# Editing a minibinder against Protein NO VEIN C-terminal domain-containing protein

Target sequence: MARNETKLWRKFKEKTPNIIWTRIENSASFGTPDLLGYNKNNTFFTVEMKVIKRYFKFSPHQKSFHIRHPKNSFILAETLAPCSVKLYEGSQILSLVSCTVVPEPLACDFNNISLYLDSL

Starting binder: ESEEYGIRLEADIEEGRIRILRVPKSEVEKGLKEEEAVRFLAKQFKVKESPEASKILKRAASKLVRAGREGPEDAGETIISIIMDARTALDALQ

A model of the two together, with the target as the first chain:
Amino acid sequence: MARNETKLWRKFKEKTPNIIWTRIENSASFGTPDLLGYNKNNTFFTVEMKVIKRYFKFSPHQKSFHIRHPKNSFILAETLAPCSVKLYEGSQILSLVSCTVVPEPLACDFNNISLYLDSL
Amino acid sequence: ESEEYGIRLEADIEEGRIRILRVPKSEVEKGLKEEEAVRFLAKQFKVKESPEASKILKRAASKLVRAGREGPEDAGETIISIIMDARTALDALQ
Repeated sequence: MARNETKLWRKFKEKTPNIIWTRIENSASFGTPDLLGYNKNNTFFTVEMKVIKRYFKFSPHQKSFHIRHPKNSFILAETLAPCSVKLYEGSQILSLVSCTVVPEPLACDFNNISLYLDSL
Repeated sequence: ESEEYGIRLEADIEEGRIRILRVPKSEVEKGLKEEEAVRFLAKQFKVKESPEASKILKRAASKLVRAGREGPEDAGETIISIIMDARTALDALQ
């Protein structure tokens, strides 16, 4: 996990107290999401964390994962200037790397993202 | 591709973290042991001790250790699936 993503993780964990998180650091293969979450509704979901300046970058394996698992897979994106956080459906990963159409986020800021994930 | 390599799993109980490392097959046995995996899952899921819960945790732990020995191509997805199945089985005890 990149150093900036570690900082994002710490903030995200702090802001999502109702979710049991398992961190997965996979250097044996690529594309595994960073986080497995489990909420109080007994729903599992995965979260891929990205810290970006301008453009999303995903490995081919990350793209493959989100295409193969279109339900309950998410991308948490943090921009640094100005700082903002947005949650996207993982199935939109190809649209996120495109310059043509920017998908709408499911939620913006940590509090609304927490509420969204809690409601799954 | 795992002909000369396997998977070594490492767990950090305090952080709730599993690391999945590609290592030479000679080093796979240095990885996560069943007893450690049981402790990790028990702590992660805050499991009350019972004979039924212990069986579920041991089964999940054995699967985690076996995943390292077998070295599947989609190791991360395999590990996620094992964790999800264990939590689901524990919930079914209630």

Every structure and binding outcome here was computed rather than measured.

## Step 1: D85→S

Binder D85, in helix 4, had no steady target contact. Binding with D85→S was predicted to hold. Serine made no contact either, although binder M84 slipped off target L36. The starting design remained the template, the best design so far and the base for each new step.

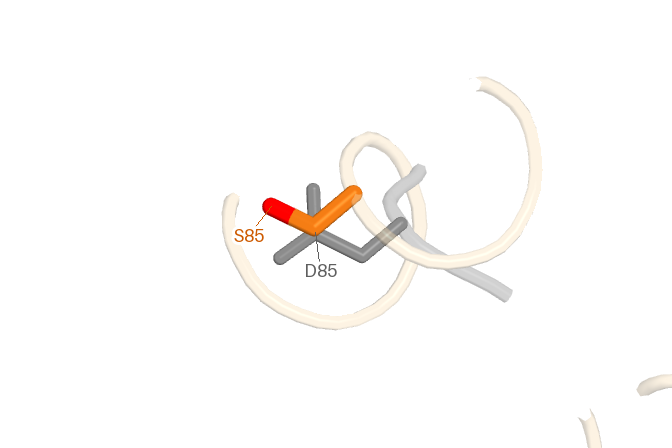
D85→S, with no target residue nearby; close-ups show old side chains in gray, new ones in orange and target residues in blue. Throughout, dashed lines are the polar contacts of just the one model drawn; only those that persist from model to model count as bonds in the text.

## Step 2: I18→Y

Binder I18, in strand 2, made backbone hydrogen bonds with target R23 and E25. It would seem that I18→Y left predicted affinity far lower. Tyrosine kept those bonds and added packing against target T22, so the contacts did not explain the drop. The ring may have been too bulky beside the paired strands.

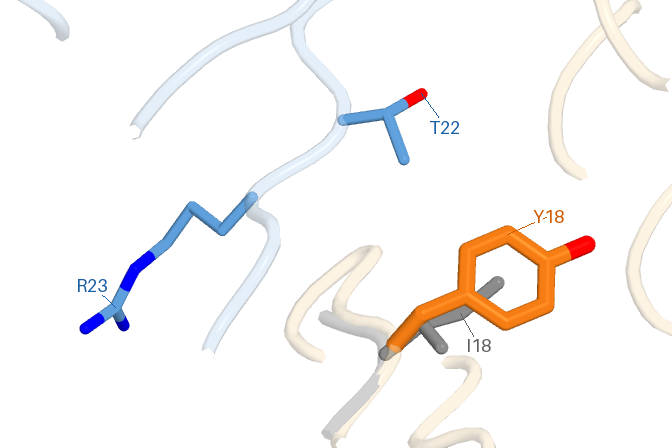
I18→Y beside target T22 and R23.

## Step 3: I18→Y/E77→M/I80→V

The same tyrosine came with two edits in binder helix 4. There, E77 packed against target F65, formed a salt bridge with R68 and hydrogen-bonded to H69, while I80 rested on target I24 and L36. Think of the trio as a large downgrade to predicted binding. No reliable pose emerged, and I18→Y alone may have been enough to cause the decline.

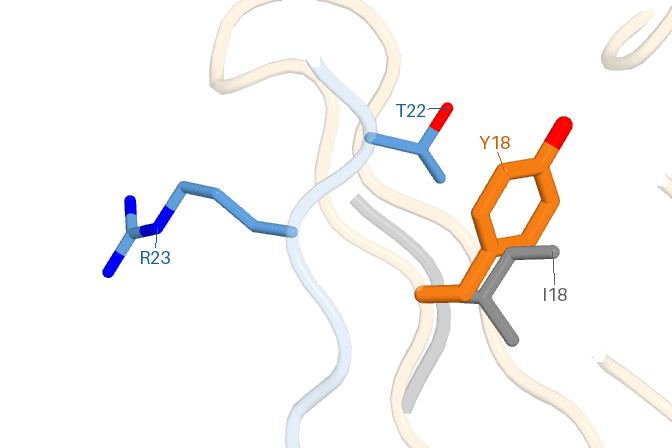
I18→Y with target T22 and R23.

## Step 4: V38→A

Binder V38, in helix 2, made no lasting target contact. V38→A was expected to leave the complex about as strong. Alanine also stayed clear of the target, probably explaining the tolerance. The template was unchanged.

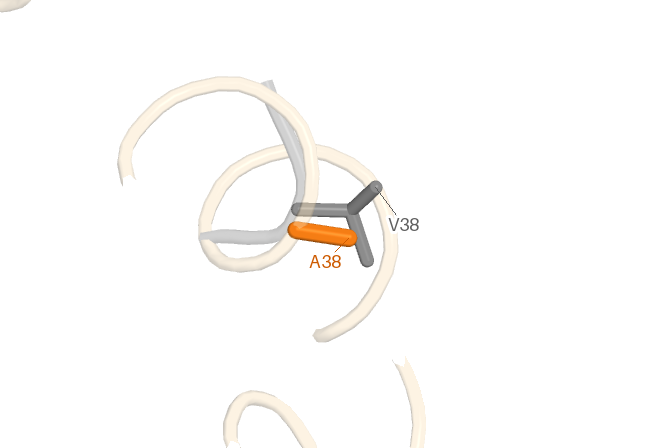
V38→A, with no target residue close enough to draw.

## Step 5: R87→Y

Binder R87, in helix 4, lay against target Y38 and F44. Predicted binding with R87→Y improved, and this became the template. Tyrosine kept both partners, and binder F45 gained packing against target Y38. A ring plausibly suited this aromatic patch.

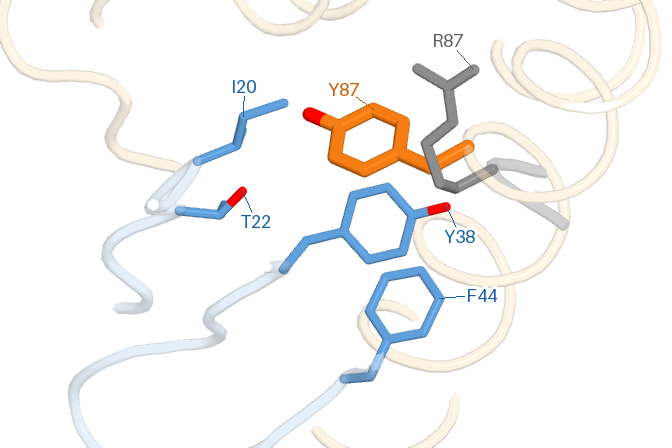
R87→Y among target I20, T22, Y38 and F44.

## Step 6: E14→G/I80→R/M84→F

Binder E14 sat in a loop without steady contact. In helix 4, I80 touched target I24 and L36, and M84 touched target L36 and F44. These edits seemed to leave modelled affinity lower.

R80 formed salt bridges with target D34 and E48, but F84 had no stable partner. Binder E15 lost its bridge to target R23, and binder D91 let go of target Y38. The new charge pairs apparently did not repay those losses.

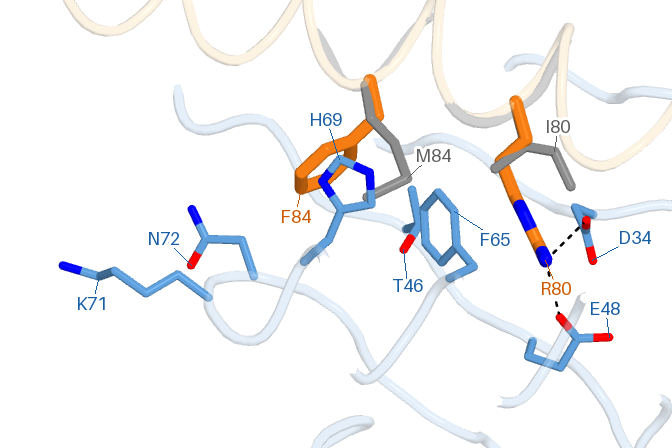
I80→R/M84→F near target D34, E48 and F65, with the old binder laid onto the new pose.

## Step 7: I18→L/I20→R/E77→Y

Binder I18 and I20 paired with the target backbone between R23 and A28, while binder E77 engaged target F65 and R68. Think of this set as a major setback for computed binding. The variant could not be placed with confidence. Disturbed strand pairing or the loss of E77's charge could have been responsible.

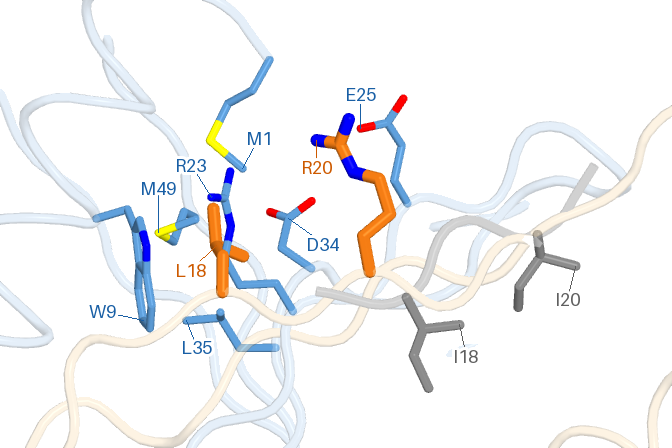
I18→L/I20→R laid onto the earlier pose, near target R23, E25, D34 and L35.

## Step 8: I7→V/F45→L/Y87→R

Binder I7, in strand 1, grazed target A28. Binder F45, in helix 2, leaned on target Y38, and binder Y87 on target Y38 and F44. Note that these edits were expected to strengthen the complex. They became the template, restoring the original R87.

V7 still grazed A28, L45 brushed Y38 and F44, and R87 packed against both rings. Binder K46 gained target I20 and binder I83 gained target F44, though binder E15, M84 and D91 lost contacts. The smaller leucine may have let its neighbours settle closer, but no edit was isolated.

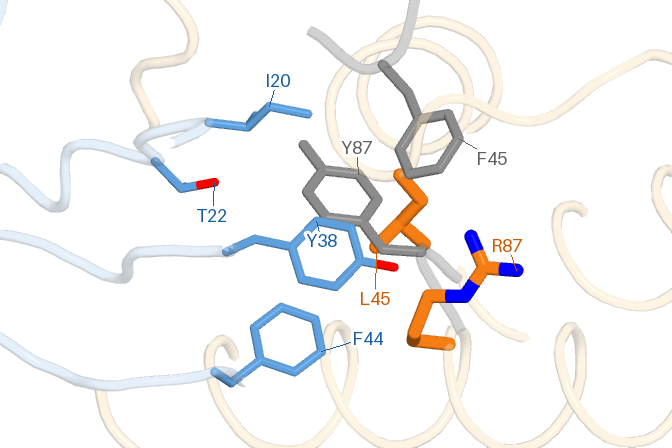
F45→L/Y87→R beside target I20, T22, Y38 and F44.

## Step 9: R19→M/E77→I/R87→P

Binder R19, in strand 2, formed a salt bridge with target E25, binder E77 did so with target R68, and binder R87 covered the aromatic patch. Predicted binding with these edits worsened sharply. The binder adopted another pose, with M19 and I77 disengaged and P87 against target F44 and N72. Lost charge pairs and a helix-breaking proline were both plausible causes.

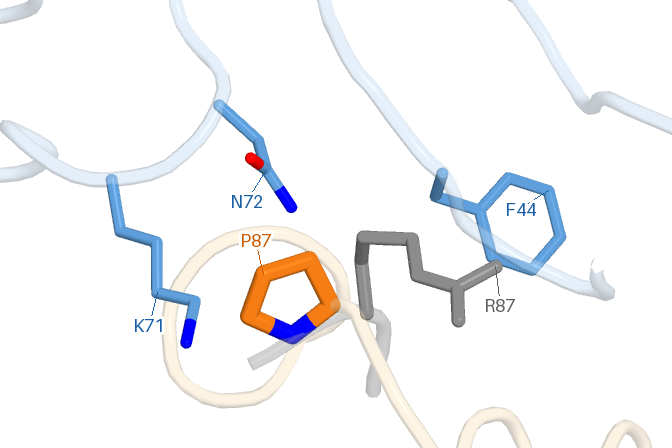
R87→P near target F44, K71 and N72, with the old binder laid onto the new pose.

## Step 10: L21→R

Binder L21, in strand 2, only skimmed target S27 and A28. It would seem that L21→R left predicted affinity about where it was. Arginine skimmed the same pair, suggesting that little depended on this side chain. The edit was not kept.

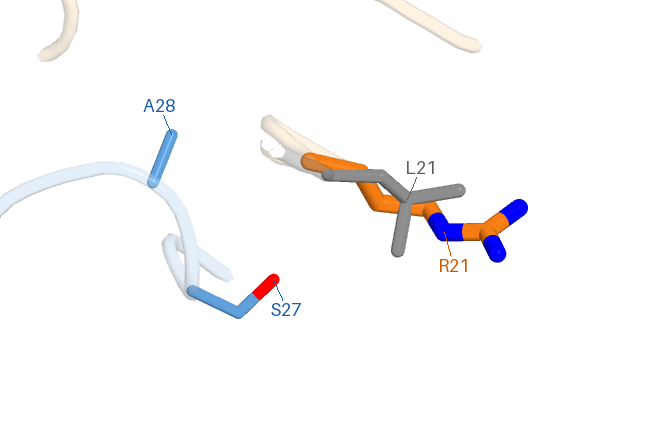
L21→R beside target S27 and A28.

## Step 11: Q44→M

Binder Q44, in helix 2, hydrogen-bonded to target T22 and the backbone of target W21. Think of Q44→M as a large downgrade to modelled binding. Methionine merely brushed target I20, W21 and T22. It is similar in size to glutamine but lacks the amide, pointing to the lost hydrogen bonds as the likely cause.

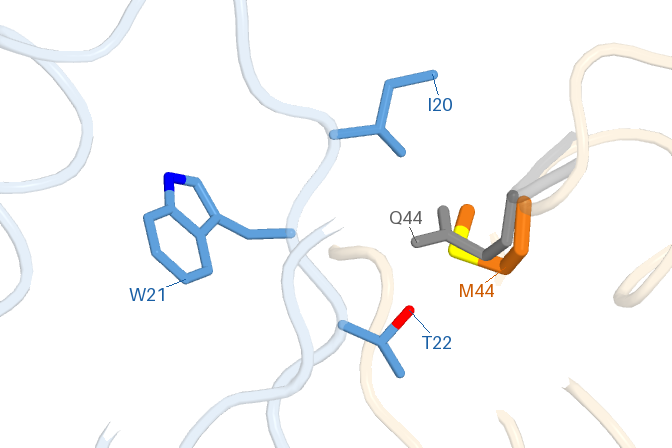
Q44→M against target I20, W21 and T22.

## Step 12: R22→K/Q44→S/E77→N

Binder R22, in strand 2, rested on target A28, while binder Q44 and E77 held their polar contacts. This combination was expected to weaken the complex greatly. K22 kept the packing, but S44 only grazed target I20 and T22, and N77 only grazed target F65, R68 and H69. Both were probably too short to make the original bonds, and asparagine also lacked the charge.

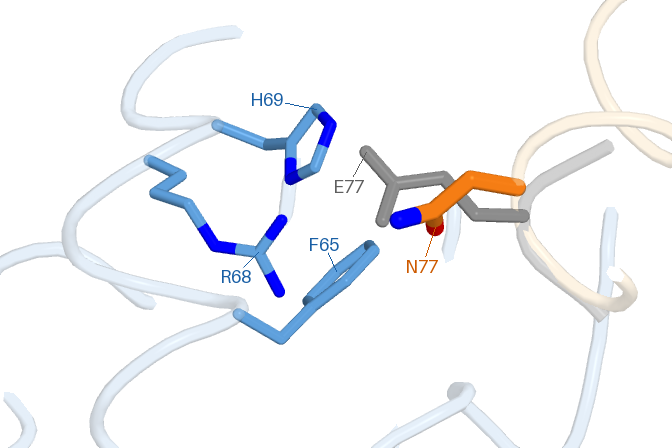
E77→N facing target F65, R68 and H69.

## Step 13: Y5→E

Binder Y5, in strand 1, had no persistent target contact. Predicted binding with Y5→E held, and the template stayed. Glutamate also lay outside the interface, likely explaining the tolerance. Binder R22 gained a hydrogen bond to the backbone of target A28, without evident benefit.

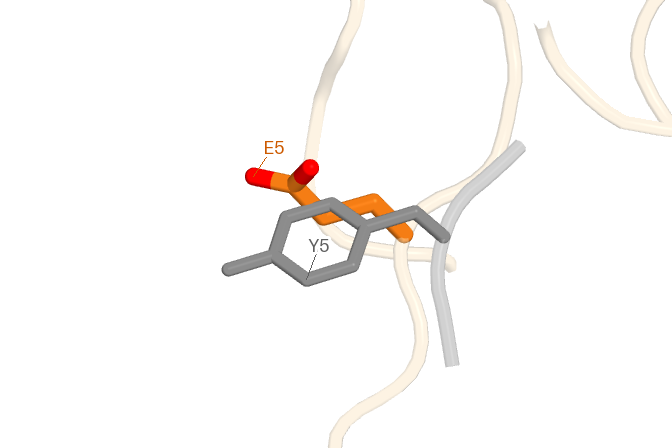
Y5→E, with no target residue within drawing range.

## Step 14: I18→D/R19→Y/I20→L

These binder residues ran along target R23 to A28, with I18 and I20 supplying backbone bonds and R19 a salt bridge to target E25. Replacing them appeared to leave computed affinity far lower. Without a trustworthy pose, the new contacts were unknown. Aspartate is a poor strand former and may have undermined the pairing.

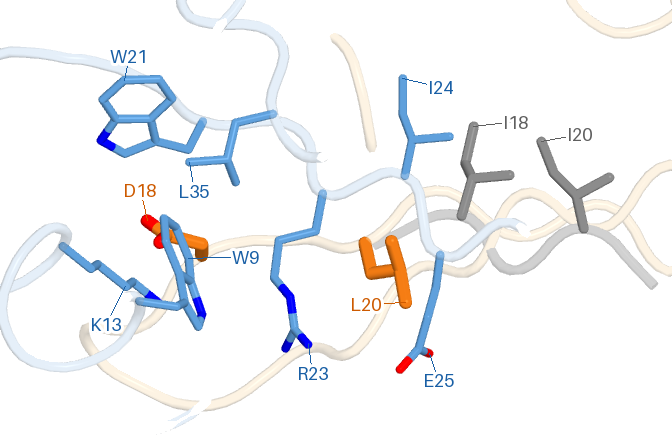
I18→D/I20→L laid onto the earlier pose, near target W21, R23, I24 and E25.

## Step 15: E15→Y/L21→W/R22→Y

Binder loop residue E15 lightly touched target K13, binder L21 skimmed target S27 and A28, and binder R22 rested on A28. Think of these aromatics as a downgrade to predicted binding. Y15 still grazed K13, W21 packed against S27, and Y22 against A28. The contacts offered no clear explanation.

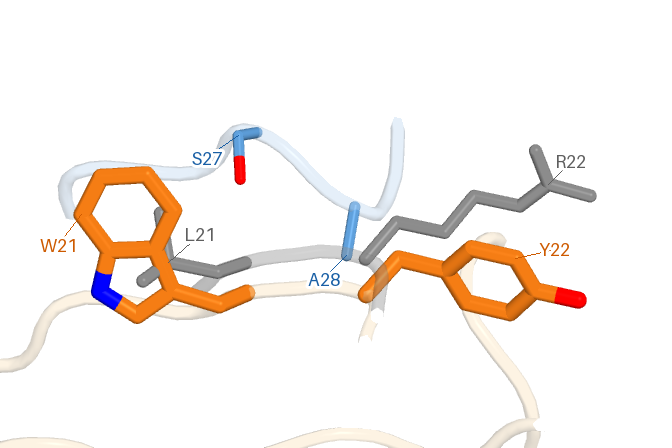
L21→W/R22→Y beside target S27 and A28.

## Step 16: Q44→N/P72→R/E77→S

Binder P72, in helix 4, nestled against target A28 and S29, with a backbone hydrogen bond to S29. It changed along with the binder's polar anchors, Q44 and E77. Note that this was expected to weaken the complex severely. N44 bonded to target T22 but no longer W21, while R72 and S77 made no steady contact. Loosening several sites together probably accounted for the decline.

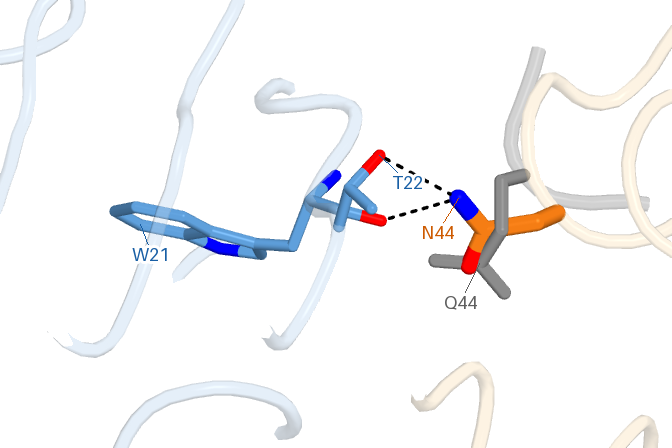
Q44→N near target W21 and T22, with the old binder laid onto the new pose.

## Step 17: Q44→E/L45→I/R87→F

Binder Q44 bonded to target W21 and T22, while binder L45 and R87 met the aromatic patch. Modelled binding with these edits worsened greatly. F87 kept the patch, but E44 and I45 made only glancing contacts. Glutamate cannot donate hydrogen bonds as glutamine does, a likely contributor.

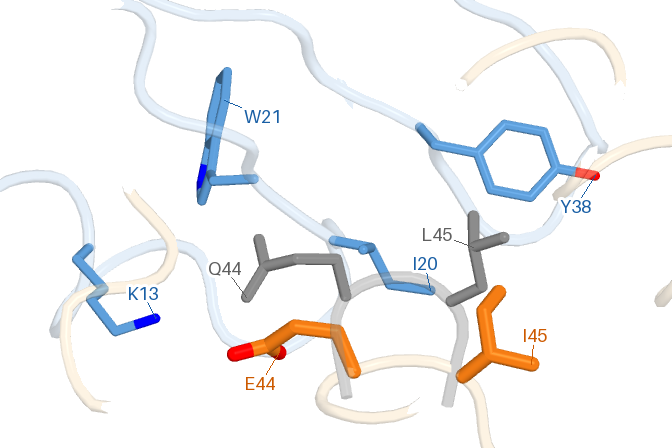
Q44→E/L45→I near target K13, I20, W21 and Y38, with the old binder laid onto the new pose.

## Step 18: G16→F/I80→Y/R87→M

Binder G16, in strand 2, paired with the backbone of target R23. Binder I80 touched target I24 and L36, and binder R87 the aromatic patch. It would seem that these edits left predicted affinity far lower.

Y80 hydrogen-bonded to the target backbone from P33 to L36, and M87 kept the patch. However, F16 traded its backbone bond for packing against target K13, and binder F40 and Q44 lost contacts with target T22. The added bulk may have displaced more valuable interactions.

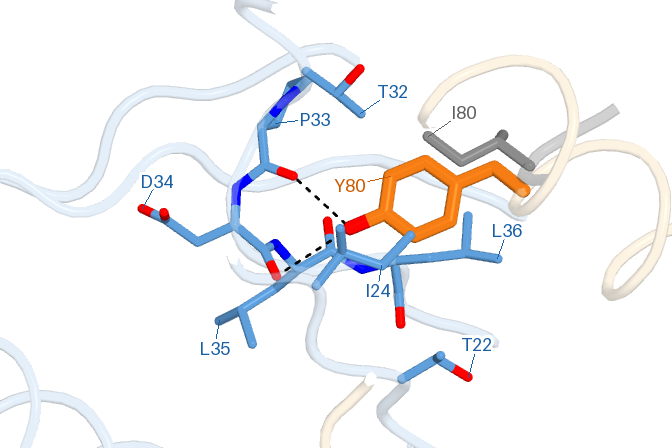
I80→Y beside target I24 and the stretch from T32 to L36.

## Step 19: L45→I

Binder L45 brushed target Y38 and F44. Think of L45→I as a downgrade to expected binding. Isoleucine brushed only Y38. Its branch near the backbone may have suited the helix less well, though such a small contact change explained little.

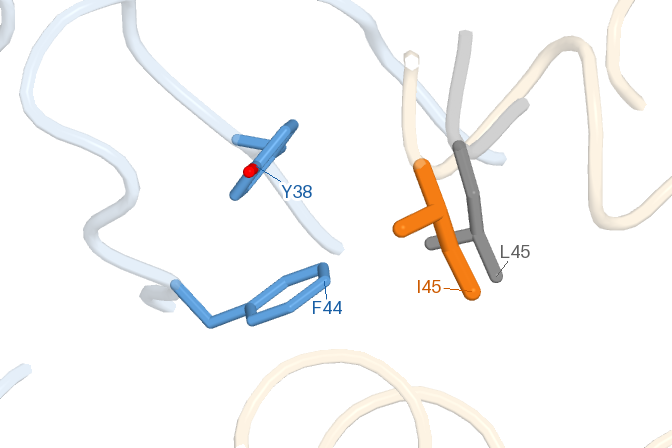
L45→I beside target Y38 and F44.

## The final design

The best design came from step 8 and was predicted to bind better than the start. Because position 87 had returned to arginine, it differed only by I7→V/F45→L.

Final binder: ESEEYGVRLEADIEEGRIRILRVPKSEVEKGLKEEEAVRFLAKQLKVKESPEASKILKRAASKLVRAGREGPEDAGETIISIIMDARTALDALQ

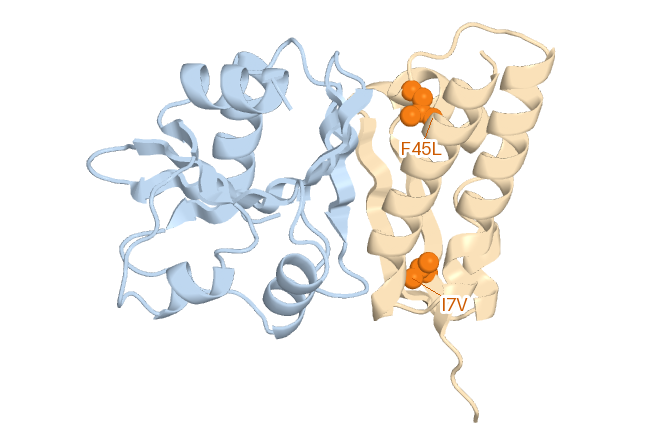
The final complex, with the target pale blue, the binder pale orange and the changed side chains, V7 and L45, as orange spheres.

## What this target wants

The predictions favored a binder strand paired with target R23 to A28. That meant keeping binder G16, the strand-friendly I18 and I20, and a positive R19 facing target E25. Of these, only position 18 was edited alone, and tyrosine fared badly there.

They also favored glutamine at binder position 44, with the length and amide to bond to both target W21 and T22. Glutamate at binder position 77 suited target R68 and H69, though it was only ever replaced alongside other edits.

Around target I24, L36, Y38 and F44, the preferred binder offered medium-sized hydrophobic side chains: I80, I83, M84 and leucine rather than isoleucine at 45. Either arginine or tyrosine served at 87, apparently depending on its neighbours.

Single edits at binder positions 5, 21, 38 and 85 mattered little. The predictions argued against crowding the paired strand, shortening the polar anchors, or adding bulky contacts at the expense of existing ones.